# Editing a minibinder against a GCN5-related N-acetyltransferase

The starting design is a 92-residue helical minibinder that lays its fourth helix against a GCN5-related N-acetyltransferase from Dethiosulfovibrio. All structures and binding effects here are computed predictions, not measurements.

Target: MILFDIDFCGPEDGPAIVDIDLRSNRNPWPLSSVMDDLRNRSGEIVYMGAFKKDALLGFVVLERRKKLVWIMQLAVLSDWRRFGIGGQLLCSAYAIGEEWGCRGVGLTVRVSNSGARALYEKNGFVQVATLPGYYGDGEDGIRMQRNSLIT

Starting binder: MRMTLSDLKERIKRVVSRFIKSSKSSSRSKKAAKALLEVVLELMEKFEKGEISPKEFIERLRKYAQQMNNVRMLYTYFKVLLRRWFRRNARR

Structure prediction before any mutation:
Amino acid sequence: MILFDIDFCGPEDGPAIVDIDLRSNRNPWPLSSVMDDLRNRSGEIVYMGAFKKDALLGFVVLERRKKLVWIMQLAVLSDWRRFGIGGQLLCSAYAIGEEWGCRGVGLTVRVSNSGARALYEKNGFVQVATLPGYYGDGEDGIRMQRNSLIT
Amino acid sequence: MRMTLSDLKERIKRVVSRFIKSSKSSSRSKKAAKALLEVVLELMEKFEKGEISPKEFIERLRKYAQQMNNVRMLYTYFKVLLRRWFRRNARR
């Protein structure tokens, strides 16, 4: 079993985060927004990364929303998606949630994103709503939630 | 915050206890959780005695965990907690 080096991202990781986001997402976040988040000391937004020999292979963006950790973004380089990095990044969300006093994890994903939906289902997320026309191009979103953290 | 290493030990023990008591954890996963807990506690003792650095702590923990089955969740949780604790306490 390969365990990746999961750690907090900082401003030095911003360009790599944006590069991964561009390769993975139709509407990637601008570098300036990512850098603002990475420089923010409020503790309400956390970027966690999966590293191998200092190379960033994937990341997850977590926002504190009362009782839930909200996954704002999760992306893994396509060549690395078969190694369990997504699942390990989710484990970091559970860890941050424990520190924040949260009870679970929430997110919204495109109906068409079968790969991400499969990852979340495998990791104990269940669909709790369909959000008609949620995305800018009119695609529906699926709200998914995991009602536990470590256990 | 003045969370001590002893406080961190107790938090880690509580998390492992909840994991072991879970009806959804397999016998193999429970055995691995206990083994990983013993490794973390041993490394904490060495760190407390000044025998290893934070960097060496993290490296050894990863090496031991990679030899175990079904430890991804607990290893990642311990790693995140330890990294945050070291960052806060290394700045003092």
């Amino acid at each position: 079993m390969i365990l990746f080096d999961i750690d907090f991202c900082g401003p030095e990781d911003g360009p790599a985060i944006v590069d991964i986001d561009l390769r993975s997402n139709r509407n990637p976040w601008p570098l300036s927004s990512v850098m603002d988040d990475l420089r923010n000391r409020s503790g309400e937004i956390v970027y966690m990364g999966a590293f191998k020999k200092d190379a960033l292979l994937g990341f997850v963006v977590l926002e504190r929303r009362k009782k839930l950790v909200w996954i704002m973004q999760l992306a893994v380089l396509s060549d690395w998606r078969r190694f369990g990095i997504g699942g390990q990044l989710l484990c970091s969300a559970y860890a941050i949630g424990e520190e924040w006093g949260c009870r679970g994890v929430g997110l919204t994903v495109r109906v068409s994103n079968s790969g991400a939906r499969a990852l979340y289902e495998k990791n104990g997320f269940v669909q709790v709503a369909t959000l008609p026309g949620y995305y800018g191009d009119g695609e529906d979103g699926i709200r998914m939630q995991r009602n536990s953290l470590i256990t | 915050m003045r969370m001590t290493l002893s406080d961190l030990k107790e938090r880690i023990k509580r998390v492992v206890s909840r994991f072991i008591k879970s009806s959804k954890s397999s016998s193999r996963s429970k055995k691995a959780a206990k083994a990983l807990l013993e490794v973390v506690l041993e490394l904490m003792e060495k760190f407390e005695k000044g025998e290893i650095s934070p960097k060496e702590f993290i490296e050894r923990l990863r090496k031991y965990a990679q030899q175990m089955n079904n430890v991804r969740m607990l290893y990642t949780y311990f790693k995140v907690l330890l990294r945050r604790w070291f960052r806060r306490n290394a700045r003092r």

Target residues are always labelled as such; all others belong to the binder. On helix 4, Met73, Thr76, Tyr77 and Val80 cover a target helix around Cys91 and Ala95, while Lys79 and Arg83 form salt bridges with target Asp5 and Asp7 on a neighbouring strand. Helix 3 meets target Leu3, and Arg18 on helix 1 pairs with target Glu98. The starting design is the first lead.

## Ser23Ala and Arg83Lys

Problem: Rate these edits as positive, negative or null for predicted affinity.

Solution: Negative, most likely, so the lead stays. Loop position 23 makes no lasting target contact with either side chain. Lys83 keeps the salt bridge to target Asp7 but loses arginine's packing against it, which may be the cost.

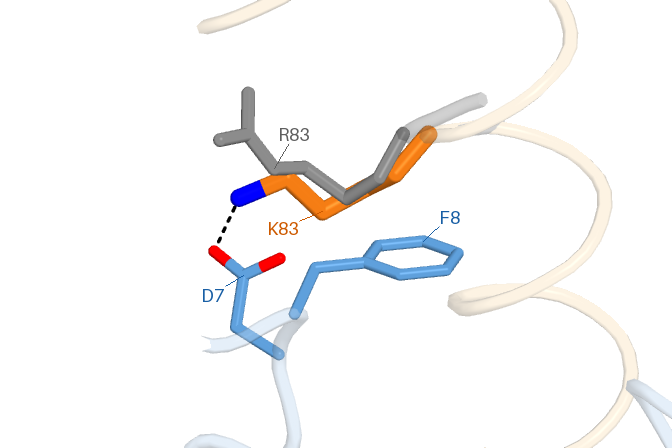
Arg83Lys near target Asp7 and Phe8, with the old side chain gray, the new one orange and target residues blue. In every panel, a dashed line is a polar contact in that particular model; the description keeps to bonds found in a majority of the models.

## Ser23Ala, Lys79Glu and Arg84Tyr

Problem: True or false: this variant is predicted to outperform the current lead in binding.

Solution: True, and it becomes the current lead. On helix 4, Arg84 touched only target Glu99; tyrosine also reaches target Phe8 and Ile96, hydrophobic partners suited to a ring. That plausibly helps, though no edit is isolated. Glu79 keeps a hydrogen bond to the target Ile6 backbone but trades a salt bridge for like charge beside target Asp5. Ala23 remains out of contact.

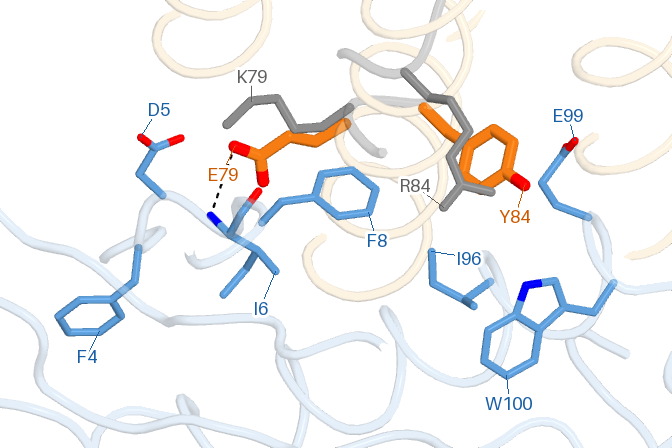
Arg84Tyr and Lys79Glu with target Asp5, Ile6, Phe8, Ile96 and Glu99.

## Arg62Gln, Met73Phe and Tyr75His

Problem: Do these edits weaken or strengthen the modelled grip?

Solution: They weaken it greatly, and the lead stands. On helix 3, Gln62 offers target Asp5 a hydrogen bond in place of a salt bridge and leaves target Leu3. His75 still touches that leucine, while Phe73 adds target Gly87 to its Cys91 contact. Glu79 loses hold of target Ile6, so the rigid ring at 73 may be unsettling the helix.

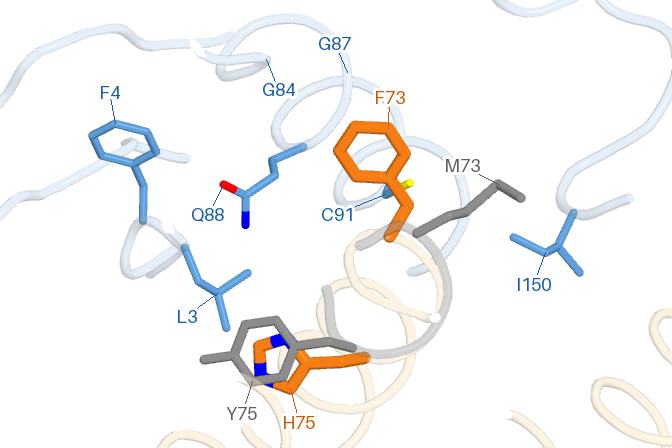
Met73Phe and Tyr75His with target Leu3, Gly87 and Cys91.

## Arg72Tyr and Thr76Gln

Problem: What is the predicted effect on binding, in brief?

Solution: Strongly negative; neither edit is kept. At the start of helix 4, Tyr72 retains target Met1 but loses target Leu3 and Gln88. Gln76 gives up threonine's contact with target Ile6 and its hydrogen bond to target Gln88. Tyr77 loses contacts too, suggesting that a long side chain fits poorly at 76.

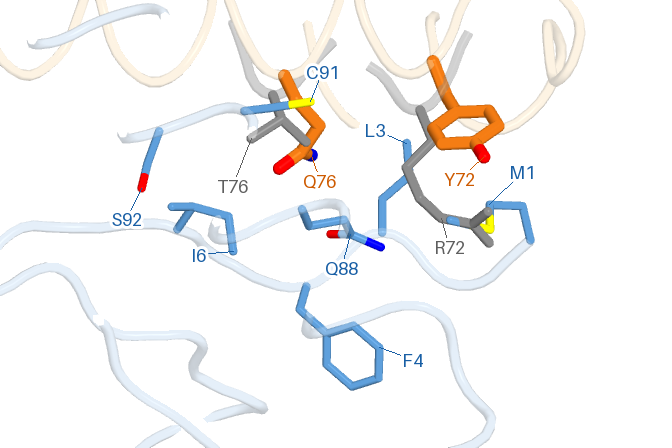
Thr76Gln and Arg72Tyr with target Met1, Leu3, Ile6 and Gln88.

## Gln66Glu and Arg83Lys

Problem: Keep or toss, going by predicted binding?

Solution: Keep; binding is expected to improve, making this the current lead. Glu66 on helix 3 rests against target Leu3 as glutamine did. Lys83 preserves the salt bridges arginine now makes to target Asp5 and Asp7, but drops target Phe8. The contacts do not readily explain the gain. Arg83Lys appeared earlier in a losing variant, so its value may depend on context.

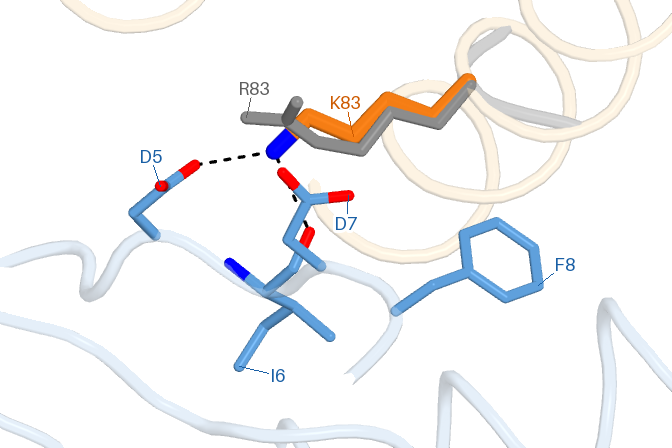
Arg83Lys with target Asp5, Ile6, Asp7 and Phe8.

## Ser22Leu and Glu66Tyr

Problem: If these edits were made, would predicted binding suffer?

Solution: Yes, it would, so the lead is unchanged. Leu22 brings its loop into contact with target Thr151, and Tyr66 adds packing and a backbone hydrogen bond at target Met1. However, Arg62 loses its salt bridge to target Asp5. New contacts at flexible chain ends may be worth little.

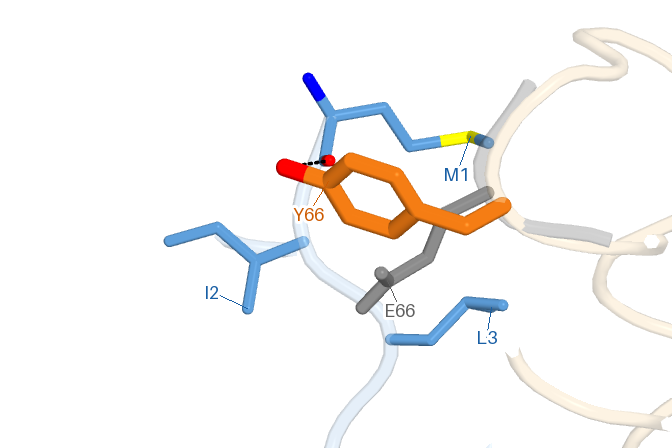
Glu66Tyr beside target Met1 and Leu3.

## Arg62Tyr and Leu81Glu

Problem: Rate this pair as positive, negative or null for computed affinity.

Solution: Very negative, most likely, and both are dropped. The binder shifts position, and neither new residue holds a target contact. Arg62 had engaged target Leu3 and Asp5, while Leu81 on helix 4 lay against target Ala95 and Glu99. Glutamate there is plausibly repelled by the acidic surface.

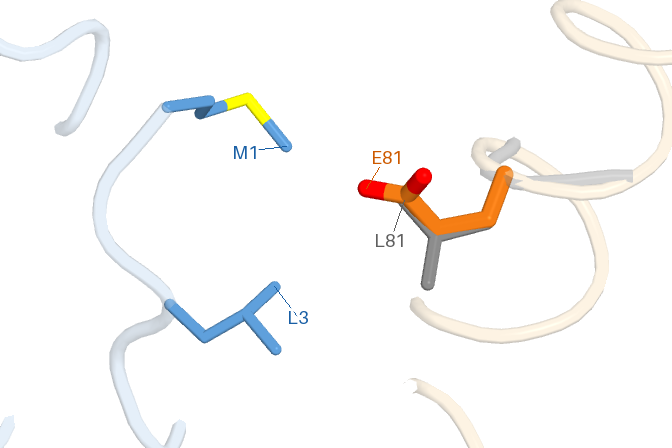
Leu81Glu, with the old binder overlaid on the new pose and target Met1 and Leu3 drawn.

## Ala65Val, Leu81Trp and Arg87Tyr

Problem: True or false: this variant would beat the current lead in predicted binding.

Solution: False, it would underperform, and it is set aside. Val65 on helix 3 meets target Leu3 more fully. Trp81 adds target Glu98, Ile150 and a hydrogen bond to the target Ala95 backbone, but Tyr87 loses arginine's contact with target Phe8. Tyr77 also loses target Ala95 and its hydrogen bond to target Glu98, perhaps crowded by the tryptophan one turn away.

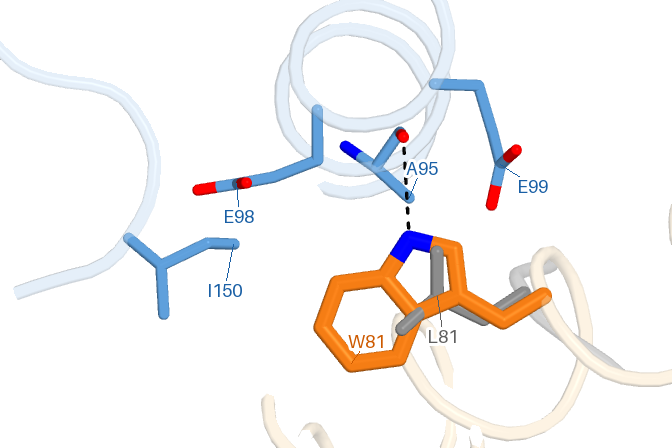
Leu81Trp with target Ala95, Glu98, Glu99 and Ile150.

## Val15Phe, Val71Ala and Glu79Lys

Problem: Is the grip expected to weaken or strengthen?

Solution: To weaken sharply; the lead stays. Phe15 on helix 1 still meets target Ile150, and loop position 71 still only grazes target Met1. Lys79 restores its salt bridge to target Asp5, but Arg62 loses its own. With Lys83 also nearby, positive charges may be competing for one aspartate.

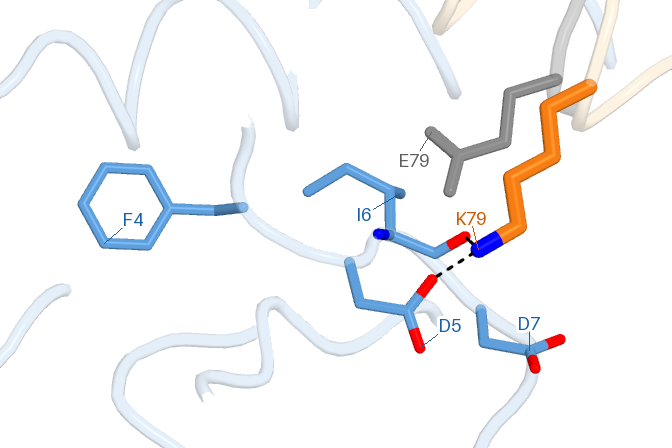
Glu79Lys with target Asp5, Ile6 and Asp7.

## Arg72Asn, Met73Glu and Glu79Gln

Problem: What is the modelled effect on binding?

Solution: Negative. The current lead remains. Asn72 loses target Gln88, and Glu73 puts a charge against target Cys91, where nonpolar methionine sat. Gln79 replaces like charge with a hydrogen bond to target Asp5, but Arg62 lets go of target Leu3 and Asp5. Partly burying the glutamate is one plausible penalty.

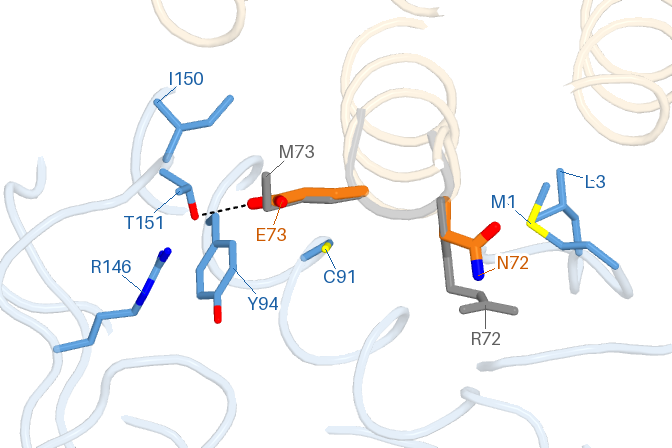
Arg72Asn and Met73Glu with target Met1, Leu3 and Cys91.

## Arg11Leu, Arg72Gln and Thr76Val

Problem: On predicted binding, keep or toss?

Solution: Keep; modelled binding improves, and this becomes the current lead. Leu11 on helix 1 exchanges a salt bridge with target Glu99 for packing against target Glu98. Gln72 holds target Met1 and Leu3 but releases target Gln88. Val76 stays against target Gln88 and Cys91, losing target Ile6 and the hydrogen bond. Valine has threonine's shape without a hydroxyl to bury, which may suit this spot. Arg62 also trades its salt bridge for hydrogen bonds to the backbone of target Leu3 and Phe4.

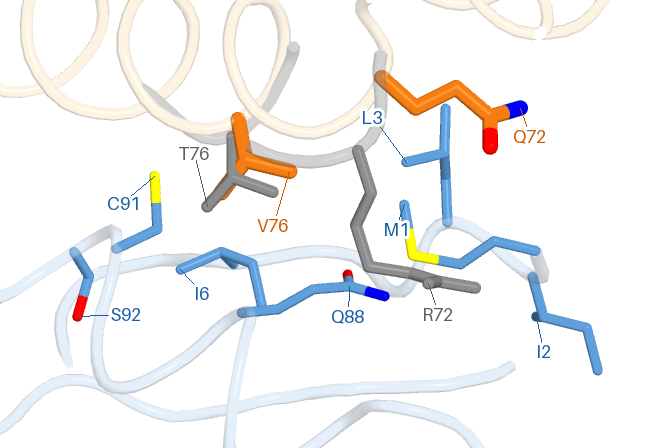
Thr76Val and Arg72Gln with target Met1, Leu3, Gln88 and Cys91.

## Phe57Ala, Met73Asn and Ala90Val

Problem: Would computed binding suffer with these edits?

Solution: Yes, severely, so none is carried forward. Met73 now spans target Met1, Gly87 and Gln88, whereas short, polar asparagine reaches only target Cys91. Positions 57 and 90 make no steady target contact, although removing the phenylalanine from helix 3 could loosen the binder's own fold.

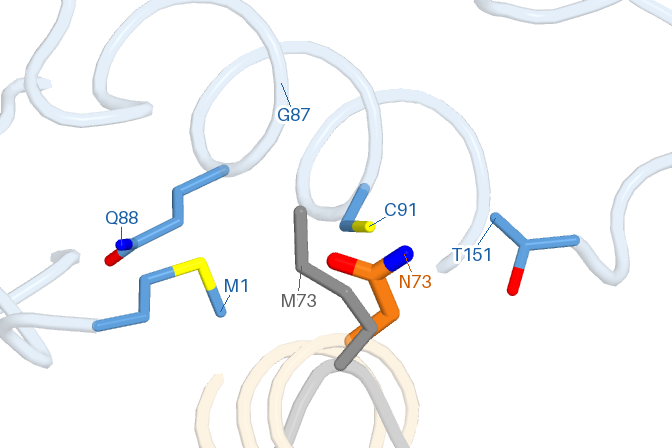
Met73Asn with target Met1, Gly87, Gln88 and Cys91.

## Leu61Ala and Tyr77Ile

Problem: Rate these edits as positive, negative or null for expected affinity.

Solution: Negative, most likely; the lead holds. Ile77 keeps target Cys91, Tyr94 and Ala95 but no longer reaches target Glu98 or Thr151. It also cannot make tyrosine's hydrogen bonds to target Glu98 and the target Leu149 backbone, a likely cost. Position 61 on helix 3 is out of contact throughout.

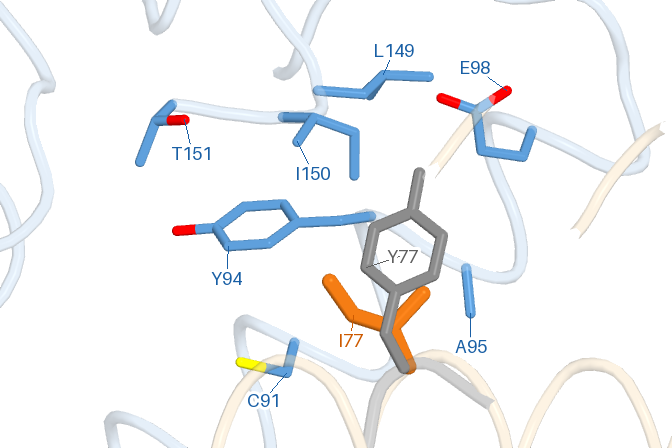
Tyr77Ile with target Cys91, Tyr94, Ala95, Glu98 and Leu149.

## Leu11Phe, Glu79Ile and Tyr84Arg

Problem: True or false: this variant is expected to bind better than the current lead.

Solution: False, it is expected to bind worse and is not kept. Phe11 loses target Glu98, and Ile79 touches target Ile6 without the backbone hydrogen bond. Arg84 gains a salt bridge to target Glu99 but gives up target Ile96 and a hydrogen bond to target Trp100. Charge pairing may not replace the ring's fit.

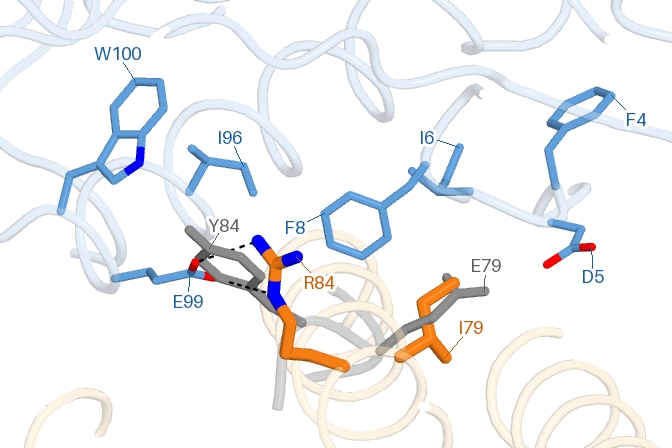
Tyr84Arg and Glu79Ile with target Ile6, Ile96, Glu99 and Trp100.

## Leu11Val, Leu74Glu and Glu79Gln

Problem: Does the predicted grip weaken or strengthen?

Solution: It weakens a great deal, leaving the lead in place. Val11 and Gln79 keep their predecessors' contacts with target Glu98 and Ile6 respectively, and position 74 still just brushes target Thr151. Arg62 and Tyr77 lose hydrogen bonds, perhaps because a charge at 74 disturbs the binder's helix packing.

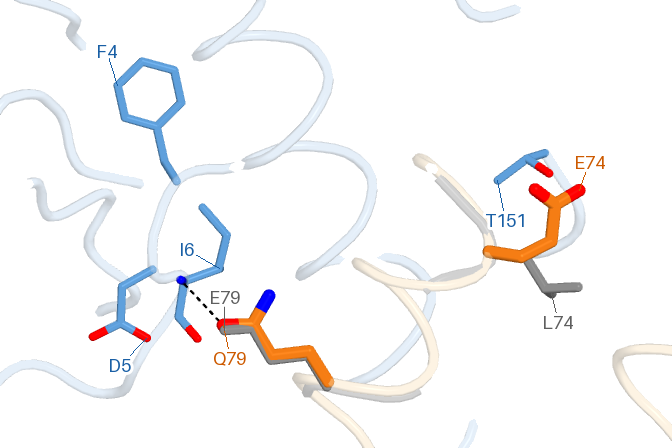
Glu79Gln and Leu74Glu with target Asp5, Ile6 and Thr151.

## Met73Val, Tyr75Ile and Tyr84Phe

Problem: Briefly, what is the computed effect on binding?

Solution: Strongly negative, so the lead stays. Val73 trades methionine's three partners for target Cys91 alone, and Ile75 still meets target Leu3. Phe84 keeps the ring's packing but lacks the hydroxyl that bonded to target Trp100. Lost reach and the missing bond may both contribute.

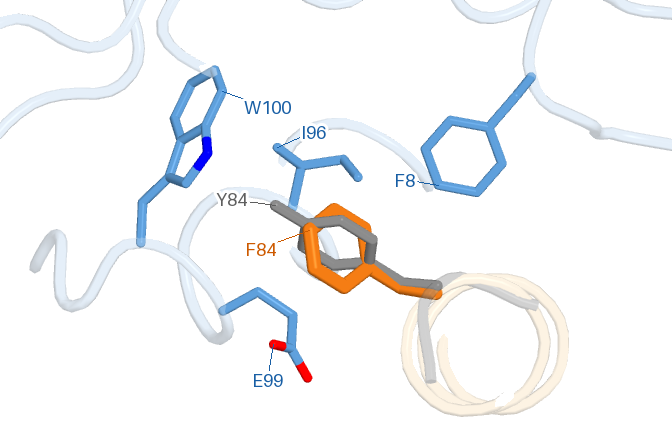
Tyr84Phe with target Phe8, Ile96, Glu99 and Trp100.

## Ala65Trp, Glu66Ile and Tyr77Phe

Problem: Keep or toss, judging by modelled binding?

Solution: Toss; predicted binding worsens greatly. Trp65 presses against target Leu3 and Ile66 loses touch with it, while Arg62 forfeits both backbone hydrogen bonds, possibly through crowding. Phe77 loses target Cys91, Thr151 and both of tyrosine's hydrogen bonds, again suggesting that the hydroxyl matters.

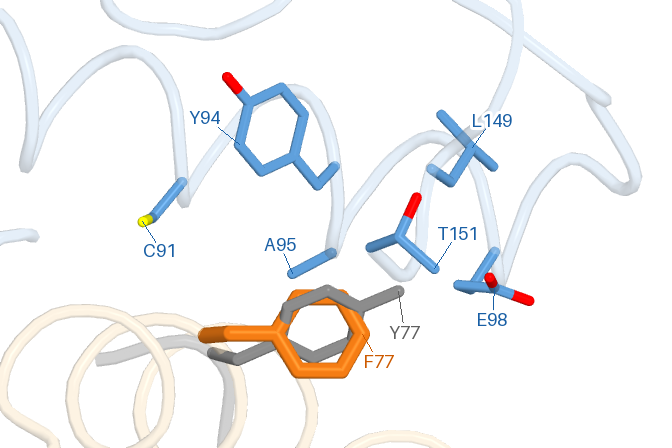
Tyr77Phe with target Cys91, Tyr94, Glu98, Leu149 and Thr151.

## What this target wants from a binder

The best design carries Arg11Leu, Ser23Ala, Gln66Glu, Arg72Gln, Thr76Val, Lys79Glu, Arg83Lys and Arg84Tyr. Its modelled interface is confident, and it is predicted to bind far better than the start.

Final binder: MRMTLSDLKELIKRVVSRFIKSAKSSSRSKKAAKALLEVVLELMEKFEKGEISPKEFIERLRKYAEQMNNVQMLYVYFEVLLKYWFRRNARR

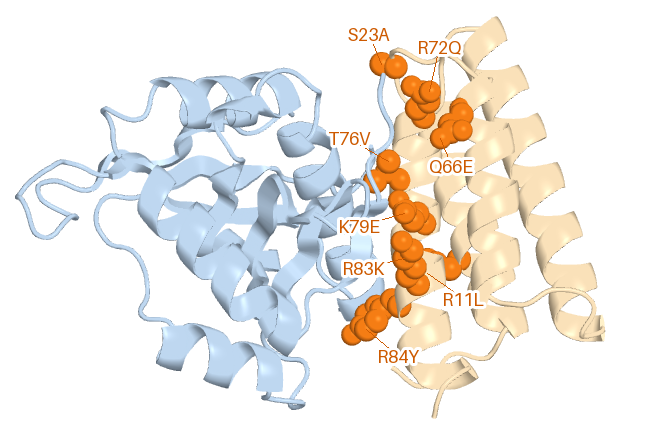
The final complex, with the target pale blue, the binder pale orange and side chains that differ from the start as orange spheres.

Because edits came in groups, single-position preferences are inferences. The predictions favor a nonpolar face on helix 4 against the target helix: flexible methionine at 73, compact valines at 76 and 80, and leucine at 81. They favor tyrosines at 77 and 84, whose rings pack while their hydroxyls can bond to target Glu98 and Trp100.

Around that face, they favor Lys83 beside target Asp5 and Asp7, Arg18 beside target Glu98, and Arg62, Gln72 and Tyr75 around target Leu3. Glu79, bonded to the target Ile6 backbone, is retained despite the like charge nearby.

The predictions argue against acidic residues at 73, 74 or 81, a long side chain at 76, extra bulk at 65 or 81, and removing either tyrosine hydroxyl at 77 or 84. An added contact or salt bridge is not by itself a sign of better predicted binding.